Student: How can an antibody grip a surface where greasy side chains on strands lie beside charged ones in loops? The target is the large ribosomal subunit protein bL33m, from Opisthokonta, and the binder is an antibody Fv, its heavy (HC) and light (LC) chains each numbered sequentially.

Target: MFLTTVNLAAKAKSKYILVQLVSAAGTGYTANRVRLRLAEKLVMLKHDPIVNKHVLFHEKKKIRSV

Starting design: VH: EVKLLESGGGLVQPGGSLKLSCAASGFILEAYSMNWVRQAPGKGLEWIGEIKPDGSKINYTPSLKDKFIISRDNAKNTLYLQMIKVRSEDTALYYCVREKLYGLFSESWGQGTLVTVSA VL: QAVVTQESALTTSPGETVTLTCRSSTGAITDASSANWVQEKPDHLFTGLIGGTSYRFPGVPARFSGSLIGDKAALTITGAQTEDEAIYFCALVSDNTLVFGGGTKLTVL

Modelled complex:
């Protein structure tokens, strides 16, 4: 008789999420980044190709769990 | 509330070693690059190095890279600085500093821990 | 490695606007650079003010702003307060390392 182990653990929430960052230059340009779900919202210095400058990008919304 | 608390400073003889700790609270250490900075008495600030969130890369001031080892234990929310074969010029206040992501250095500072190297 | 230069000392008065500058020996500080500003108050109390050239950290008074002026990074205090008397360090990223300037002592009389 073969004994199989049944995994009864509840499915854990994903450790990471994909978020949308939006250019502070007001161009509408966006970029996506993965961050820890429990981390603070992202702010980063990133190139915006529409104005051809490095500007601040601010996290606007969660796209999905990863 | 973000808090950083350095410890492990004290009196050490030249040639000795010492391991400093930085206890983080109010945030998840694993999400951030962390830095060590020092200030010798009457001097300005000197950046020692940076360790990436997962510990995968460590950058040091070139002249200091053989004197220090930065490490982190994300499970314990703690950052470390190992000092090797200390000399009198290593006498300073040592600070851990949280780097906001991607080019946003120096957001939150600890209170510092004093290391005194004296014969 | 870059040498980062700041004014040694500046004097201002309460209510005045004062601008501190930061220059790199390796060339102009551009939008691609990350200039960072740190305040030191008595008893070695360090507070981050500005990161990424212009991002004011949460809790930093709105009178502090960061920018580029010509080839330099700048910290502007609009309407200086007596409690703004401090030493201000800029820090620049170069080749995966960070270099501090010598600091500017700001006196508010």
């Amino acid at each position: 008789m073969f004994l199989t182990t049944v995994n009864l653990a509840a499915k854990a929430k994903s450790k990471y999420i994909l978020v949308q960052l939006v250019s502070a230059a007001g161009t509408g340009y966006t970029a996506n980044r993965v961050r820890l779900r429990l981390a603070e919202k992202l702010v980063m210095l990133k190139h915006d190709p529409i104005v051809n400058k490095h500007v601040l990008f601010h996290e606007k919304k969660k796209i999905r769990s990863v | 509330e973000v808090k950083l608390l350095e410890s492990g400073g004290g009196l050490v003889q030249p040639g000795g070693s010492l391991k400093l700790s930085c206890a983080a609270s109010g945030f998840i250490l694993e999400a951030y690059s962390m830095n060590w900075v020092r200030q010798a008495p009457g001097k300005g600030l000197e950046w020692i190095g940076e360790i990436k969130p997962d510990g995968s890369k460590i950058n040091y001031t070139p002249s200091l890279k053989d004197k220090f080892i930065i490490s982190r234990d994300n499970a314990k929310n703690t950052l470390y600085l190992q000092m090797i074969k200390v000399r009198s010029e290593d006498t300073a206040l040592y600070y851990c500093v949280r780097e906001k992501l991607y080019g946003l250095f120096s957001e939150s500072w600890g209170q510092g821990t004093l290391v005194t190297v004296s014969a | 490695q870059a040498v980062v230069t700041q004014e040694s000392a500046l004097t201002t008065s309460p209510g005045e606007t004062v601008t501190l500058t930061c220059r790199s020996s390796t060339g102009a500080i551009t939008d691609a650079s990350s200039a960072n500003w740190v305040q030191e108050k008595p008893d070695h109390l360090f507070t981050g003010l500005i990161g990424g050239t212009s991002y004011r950290f949460p809790g930093v008074p709105a009178r502090f702003s960061g920018s580029l002026i010509g080839d330099k990074a700048a910290l502007t205090i609009t309407g200086a307060q007596t409690e703004d008397e401090a030493i201000y360090f800029c820090a620049l990223v170069s080749d995966n390392t960070l270099v501090f300037g010598g600091g500017t002592k700001l006196t508010v009389l």

Tutor: It has to cover the nonpolar patches while giving nearby charges suitable partners. All structures and binding effects here are model predictions, not experimental findings.

Student: How does HC alanine 31 to glycine, in CDR-H1, compare with the starting design?

Tutor: It outperforms it in predicted affinity and becomes the working design. Alanine rested on target Ala39, which glycine only grazes. HC Tyr32 now lies against Ala39, giving up a hydrogen bond and packing with target Glu40, and HC Glu30 gains a hydrogen bond to target Tyr16. Removing the methyl may let the loop settle differently.

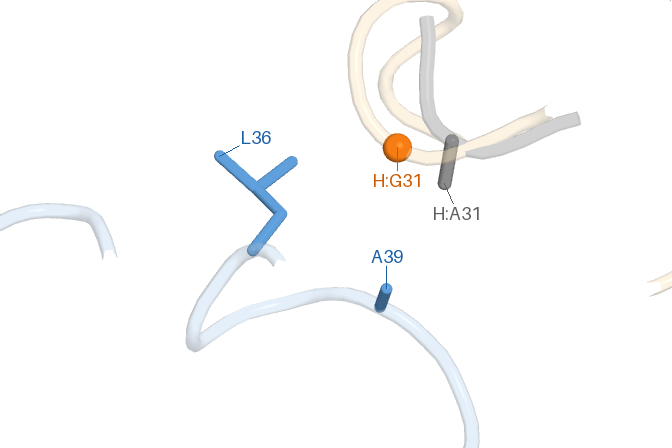
HC alanine 31 (gray) to glycine (orange), beside target Leu36 and Ala39 (blue). In every panel, a dashed line is a polar contact in that particular model; some don't hold up in repeat predictions, and the text doesn't count them.

Student: With LC aspartate 31 to histidine, in CDR-L1, would binding get stronger?

Tutor: No, it is predicted to weaken greatly. Histidine still touches target Lys53 and His54 but loses aspartate's hydrogen bonds to His54, including one to its backbone. The ring may fit poorly here.

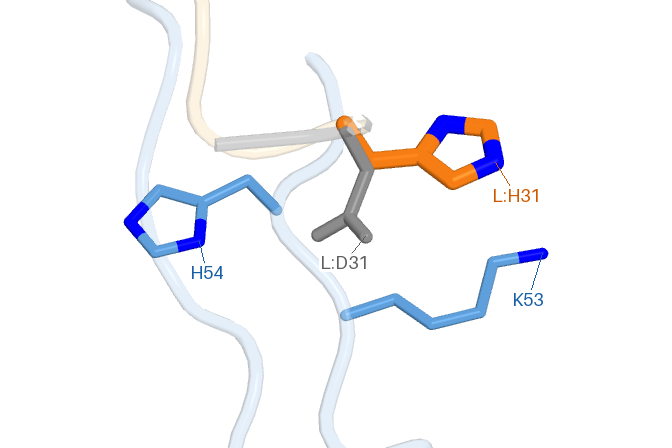
LC aspartate 31 to histidine, with target Lys53 and His54.

Student: Does LC serine 34 to arginine, also in CDR-L1, gain or lose affinity?

Tutor: It loses a great deal of predicted affinity. Serine just brushes target Leu45. With arginine, no reliable binding position emerges, so contacts cannot explain the loss.

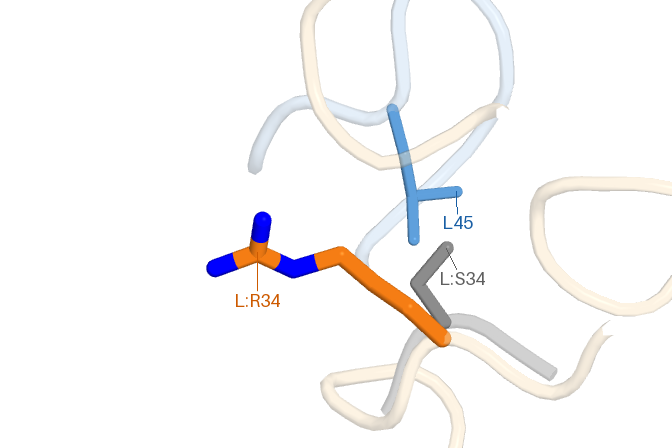
LC serine 34 to arginine, near target Leu45.

Student: Does HC leucine 101 to glycine, in CDR-H3, hold the target more tightly?

Tutor: Seemingly yes, by prediction, and this becomes the working design. Leucine's packing on target Leu42 goes, but HC Tyr102 leaves target Arg33, packs against target Leu45 and forms a backbone-to-backbone hydrogen bond with it. Glycine probably lets the loop approach that strand.

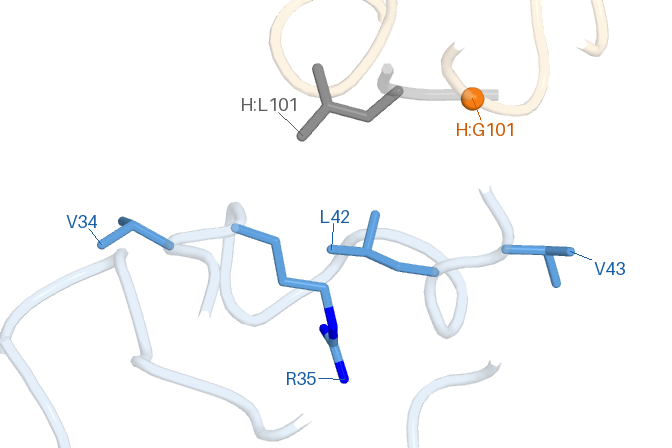
HC leucine 101 to glycine, with target Val34, Arg35, Leu42 and Val43.

Student: Is binding diminished by HC tyrosine 32 to isoleucine, in CDR-H1?

Tutor: Yes, predicted binding is diminished. Tyrosine lies against target Ala39 and hydrogen-bonds to the backbone of target Glu40. Isoleucine, shorter and nonpolar, keeps no lasting contact.

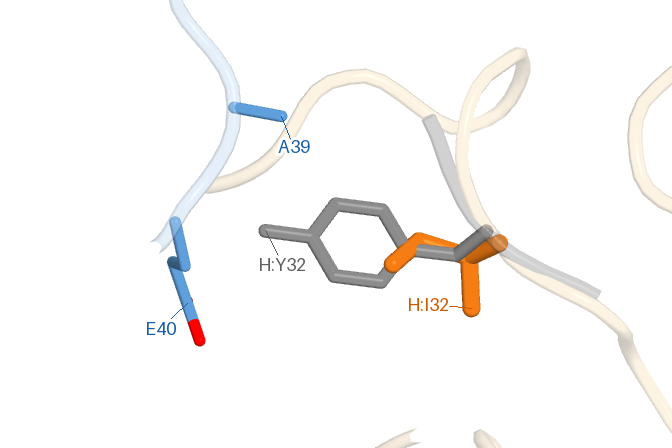
HC tyrosine 32 to isoleucine, with target Ala39 and Glu40.

Student: I need a candidate at least as good as the working design. Does HC arginine 98 to leucine, in CDR-H3, clear that bar?

Tutor: No, it is predicted to fall far short. Arginine forms a salt bridge with target Glu40, which neutral leucine cannot replace. HC Tyr102 also stops packing on target Leu45.

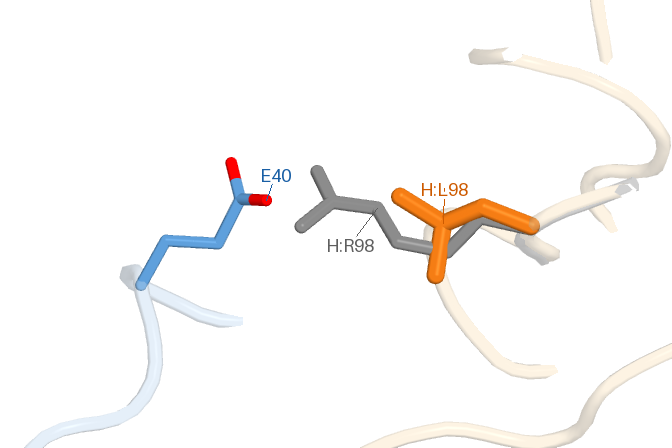
HC arginine 98 to leucine, with target Glu40.

Student: How does HC glycine 103 to proline, in CDR-H3, compare?

Tutor: It outperforms the working design in predicted binding and replaces it. Both residues only skim target Leu45, but the neighbors rearrange. HC Tyr102 trades its Leu45 packing for another backbone hydrogen bond, to target Val43. HC Leu104 leaves Val43, while HC Phe105 settles on Val43 and target Leu56. Proline's ring may fix a useful loop shape.

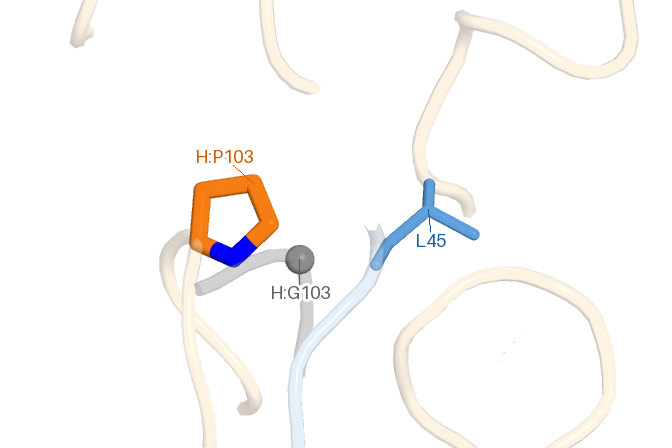
HC glycine 103 to proline, near target Leu45.

Student: Would LC tyrosine 55 to asparagine, in CDR-L2, strengthen binding?

Tutor: No, the model has it weakening sharply. Tyrosine spans target Val43, Leu56 and His58, whereas small, polar asparagine reaches only Leu56. HC Tyr102 and Phe105 also lose their hold on Val43.

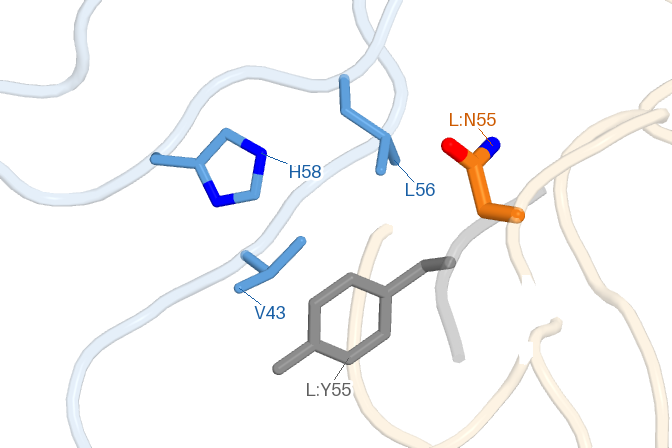
LC tyrosine 55 to asparagine, with target Val43, Leu56 and His58.

Student: Does HC glycine 101 to aspartate gain or lose affinity?

Tutor: It loses heavily in the prediction. Glycine sits lightly by target Val43. Aspartate grazes target Leu42, Val43 and Met44, the binder shifts, and HC Tyr102 loses both backbone hydrogen bonds. A charged side chain probably suits this close, nonpolar spot badly.

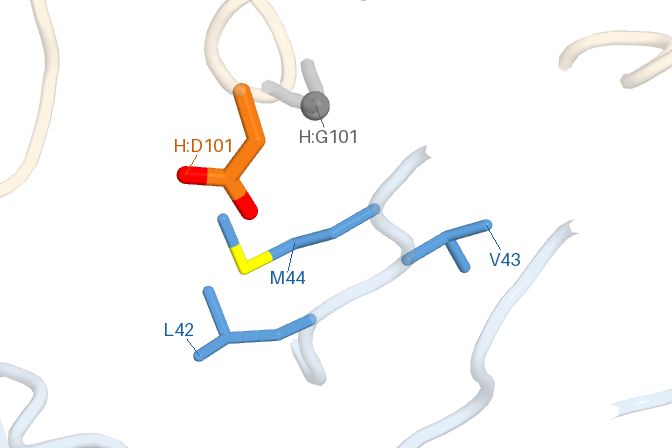
HC glycine 101 to aspartate, with target Leu42, Val43 and Met44.

Student: Does HC arginine 98 to aspartate grip more tightly?

Tutor: Seemingly not; its predicted grip loosens drastically, and the model finds no trustworthy placement. An acid replacing the salt-bridge partner of target Glu40 would plausibly repel it.

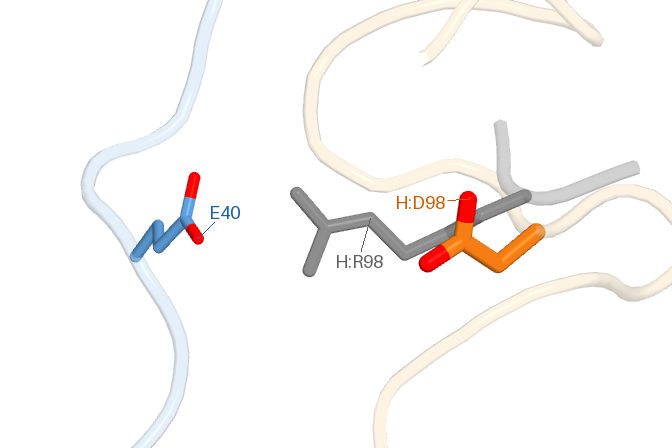
HC arginine 98 to aspartate, laid onto the earlier design's pose, with target Glu40.

Student: On the present working design, does LC serine 34 to arginine diminish binding?

Tutor: Yes, predicted binding drops, though less steeply than before. Arginine presses on target Leu45, which serine only brushed, but LC Asp31 loses a hydrogen bond to target His54. The extra bulk may disturb the loop.

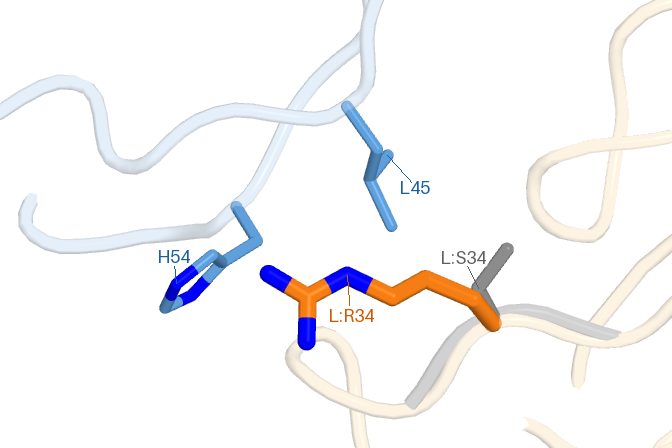
LC serine 34 to arginine, with target Leu45 and His54.

Student: Does LC aspartate 31 to isoleucine at least equal the working design?

Tutor: Yes, it roughly matches it in predicted affinity, but is not carried forward. Isoleucine packs on target His54, giving up the hydrogen bonds and the contact with target Lys53. HC Pro103 and Phe105 gain packing on target Leu45, which may compensate. Lost hydrogen bonds alone therefore seem insufficient to explain the histidine result.

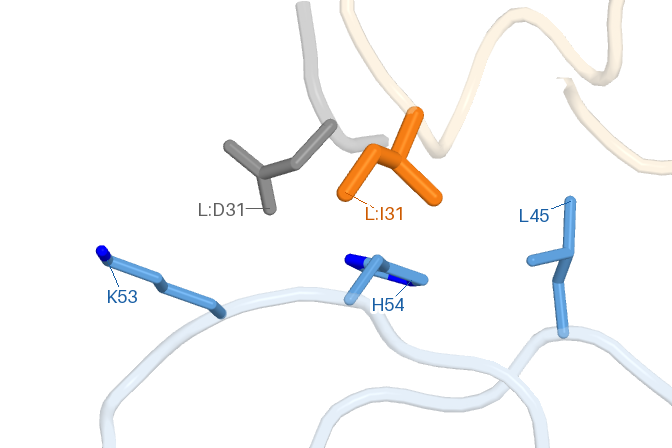
LC aspartate 31 to isoleucine, with target Leu45, Lys53 and His54.

Student: How does HC glycine 101 to leucine, restoring the original residue, compare?

Tutor: It falls short in predicted affinity. Leucine packs on target Val43 and Met44, more than glycine offers, but HC Phe105 comes off Val43 and target Leu56. A side chain here seems to cost better contacts nearby.

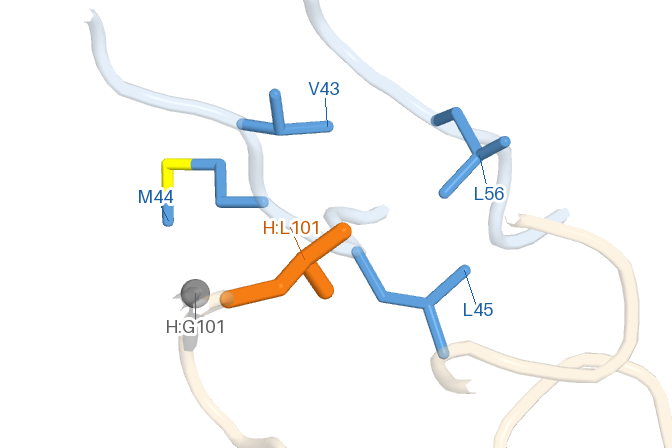
HC glycine 101 to leucine, with target Val43, Met44, Leu45 and Leu56.

Student: Would HC glycine 31 to glutamine make binding stronger?

Tutor: No, it is expected to become much weaker. Where glycine made only slight contact, glutamine touches target Arg35, Ala39 and Leu42 and hydrogen-bonds to the backbone of target Leu36. However, HC Tyr32 loses Ala39 and its bond to the target Glu40 backbone, and HC Tyr102 loses its bond to target Val43. Glutamine apparently displaces useful contacts.

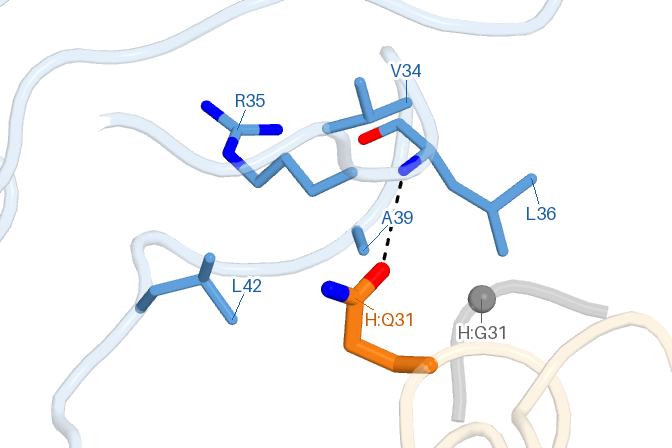
HC glycine 31 to glutamine, with target Arg35, Leu36, Ala39 and Leu42.

Student: Does LC tyrosine 55 to isoleucine gain or lose affinity?

Tutor: The computed loss is large. Like asparagine, isoleucine keeps only target Leu56, dropping Val43 and His58, and HC Tyr102 and Phe105 again lose contacts. Hydrophobicity alone seems unable to replace the ring's reach.

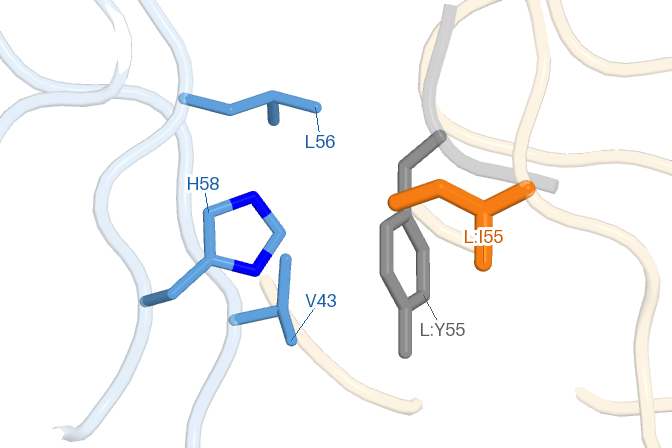
LC tyrosine 55 to isoleucine, with target Val43, Leu56 and His58.

Student: Does HC tyrosine 32 to phenylalanine hold on more tightly?

Tutor: Seemingly not; the modelled grip is far looser. Phenylalanine loses the packing on target Ala39 and the hydrogen bond to the target Glu40 backbone, and HC Phe105 loses its packing too. Since only the hydroxyl is removed, that group probably anchors the ring.

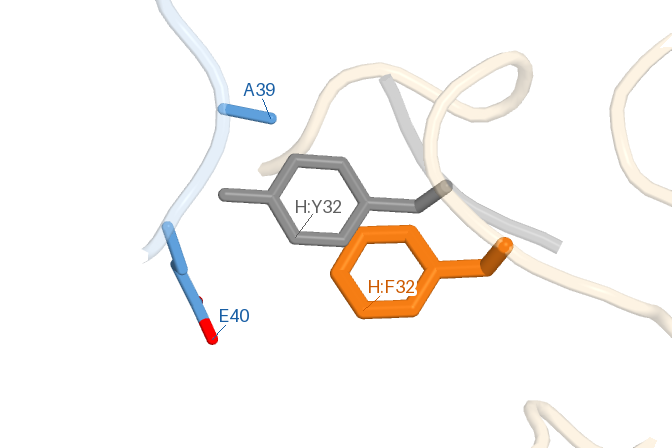
HC tyrosine 32 to phenylalanine, with target Ala39 and Glu40.

Student: Is binding diminished by HC lysine 100 to phenylalanine, in CDR-H3?

Tutor: Yes, severely, the model predicts. Lysine makes a salt bridge with target Glu40 and a hydrogen bond to the backbone of target Lys41. Phenylalanine can make neither and merely grazes target Val43, while HC Tyr102 and Phe105 lose their contacts there.

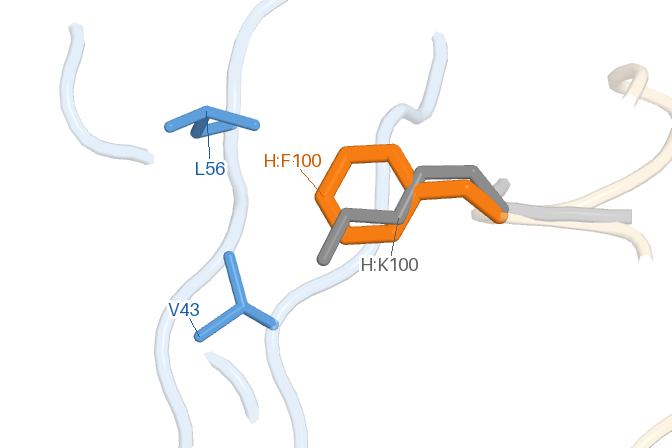
HC lysine 100 to phenylalanine, the old binder laid onto the new pose, with target Val43 and Leu56.

Student: Which design is best overall?

Tutor: The one combining HC alanine 31 to glycine, leucine 101 to glycine and glycine 103 to proline. It is predicted to bind far better than the start, with a confidently modelled interface.

Final design: VH: EVKLLESGGGLVQPGGSLKLSCAASGFILEGYSMNWVRQAPGKGLEWIGEIKPDGSKINYTPSLKDKFIISRDNAKNTLYLQMIKVRSEDTALYYCVREKGYPLFSESWGQGTLVTVSA VL: QAVVTQESALTTSPGETVTLTCRSSTGAITDASSANWVQEKPDHLFTGLIGGTSYRFPGVPARFSGSLIGDKAALTITGAQTEDEAIYFCALVSDNTLVFGGGTKLTVL

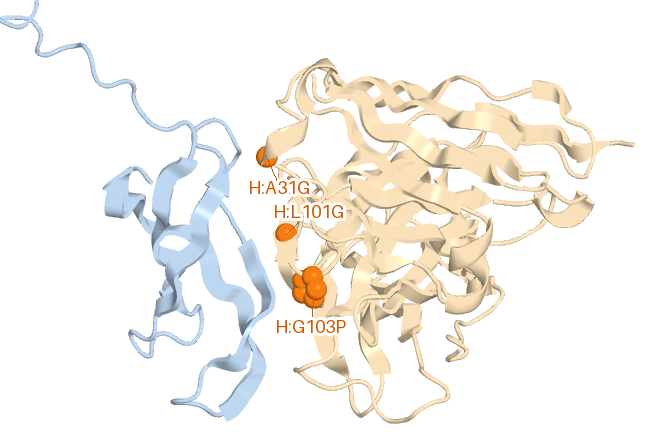
The final complex, target pale blue and binder pale orange, with side chains that differ from the start as orange spheres.

Student: What does this target want from a binder?

Tutor: The predictions favor positive side chains at HC 98 and 100 for target Glu40, and tyrosine at HC 32 for that loop's backbone. They favor tyrosine at LC 55 across target Val43, Leu56 and His58. Glycine at HC 101 and proline at HC 103 appear to help HC Tyr102 pair with the strand's backbone and HC Phe105 cover Val43 and Leu56. Glycine is preferred at HC 31, while LC 31 accepts aspartate or isoleucine.

They disfavor removing or reversing those positive charges, replacing the tyrosines at HC 32 or LC 55, and placing histidine at LC 31 or arginine at LC 34. They also disfavor larger side chains at HC 31 and 101, even ones that add contacts of their own.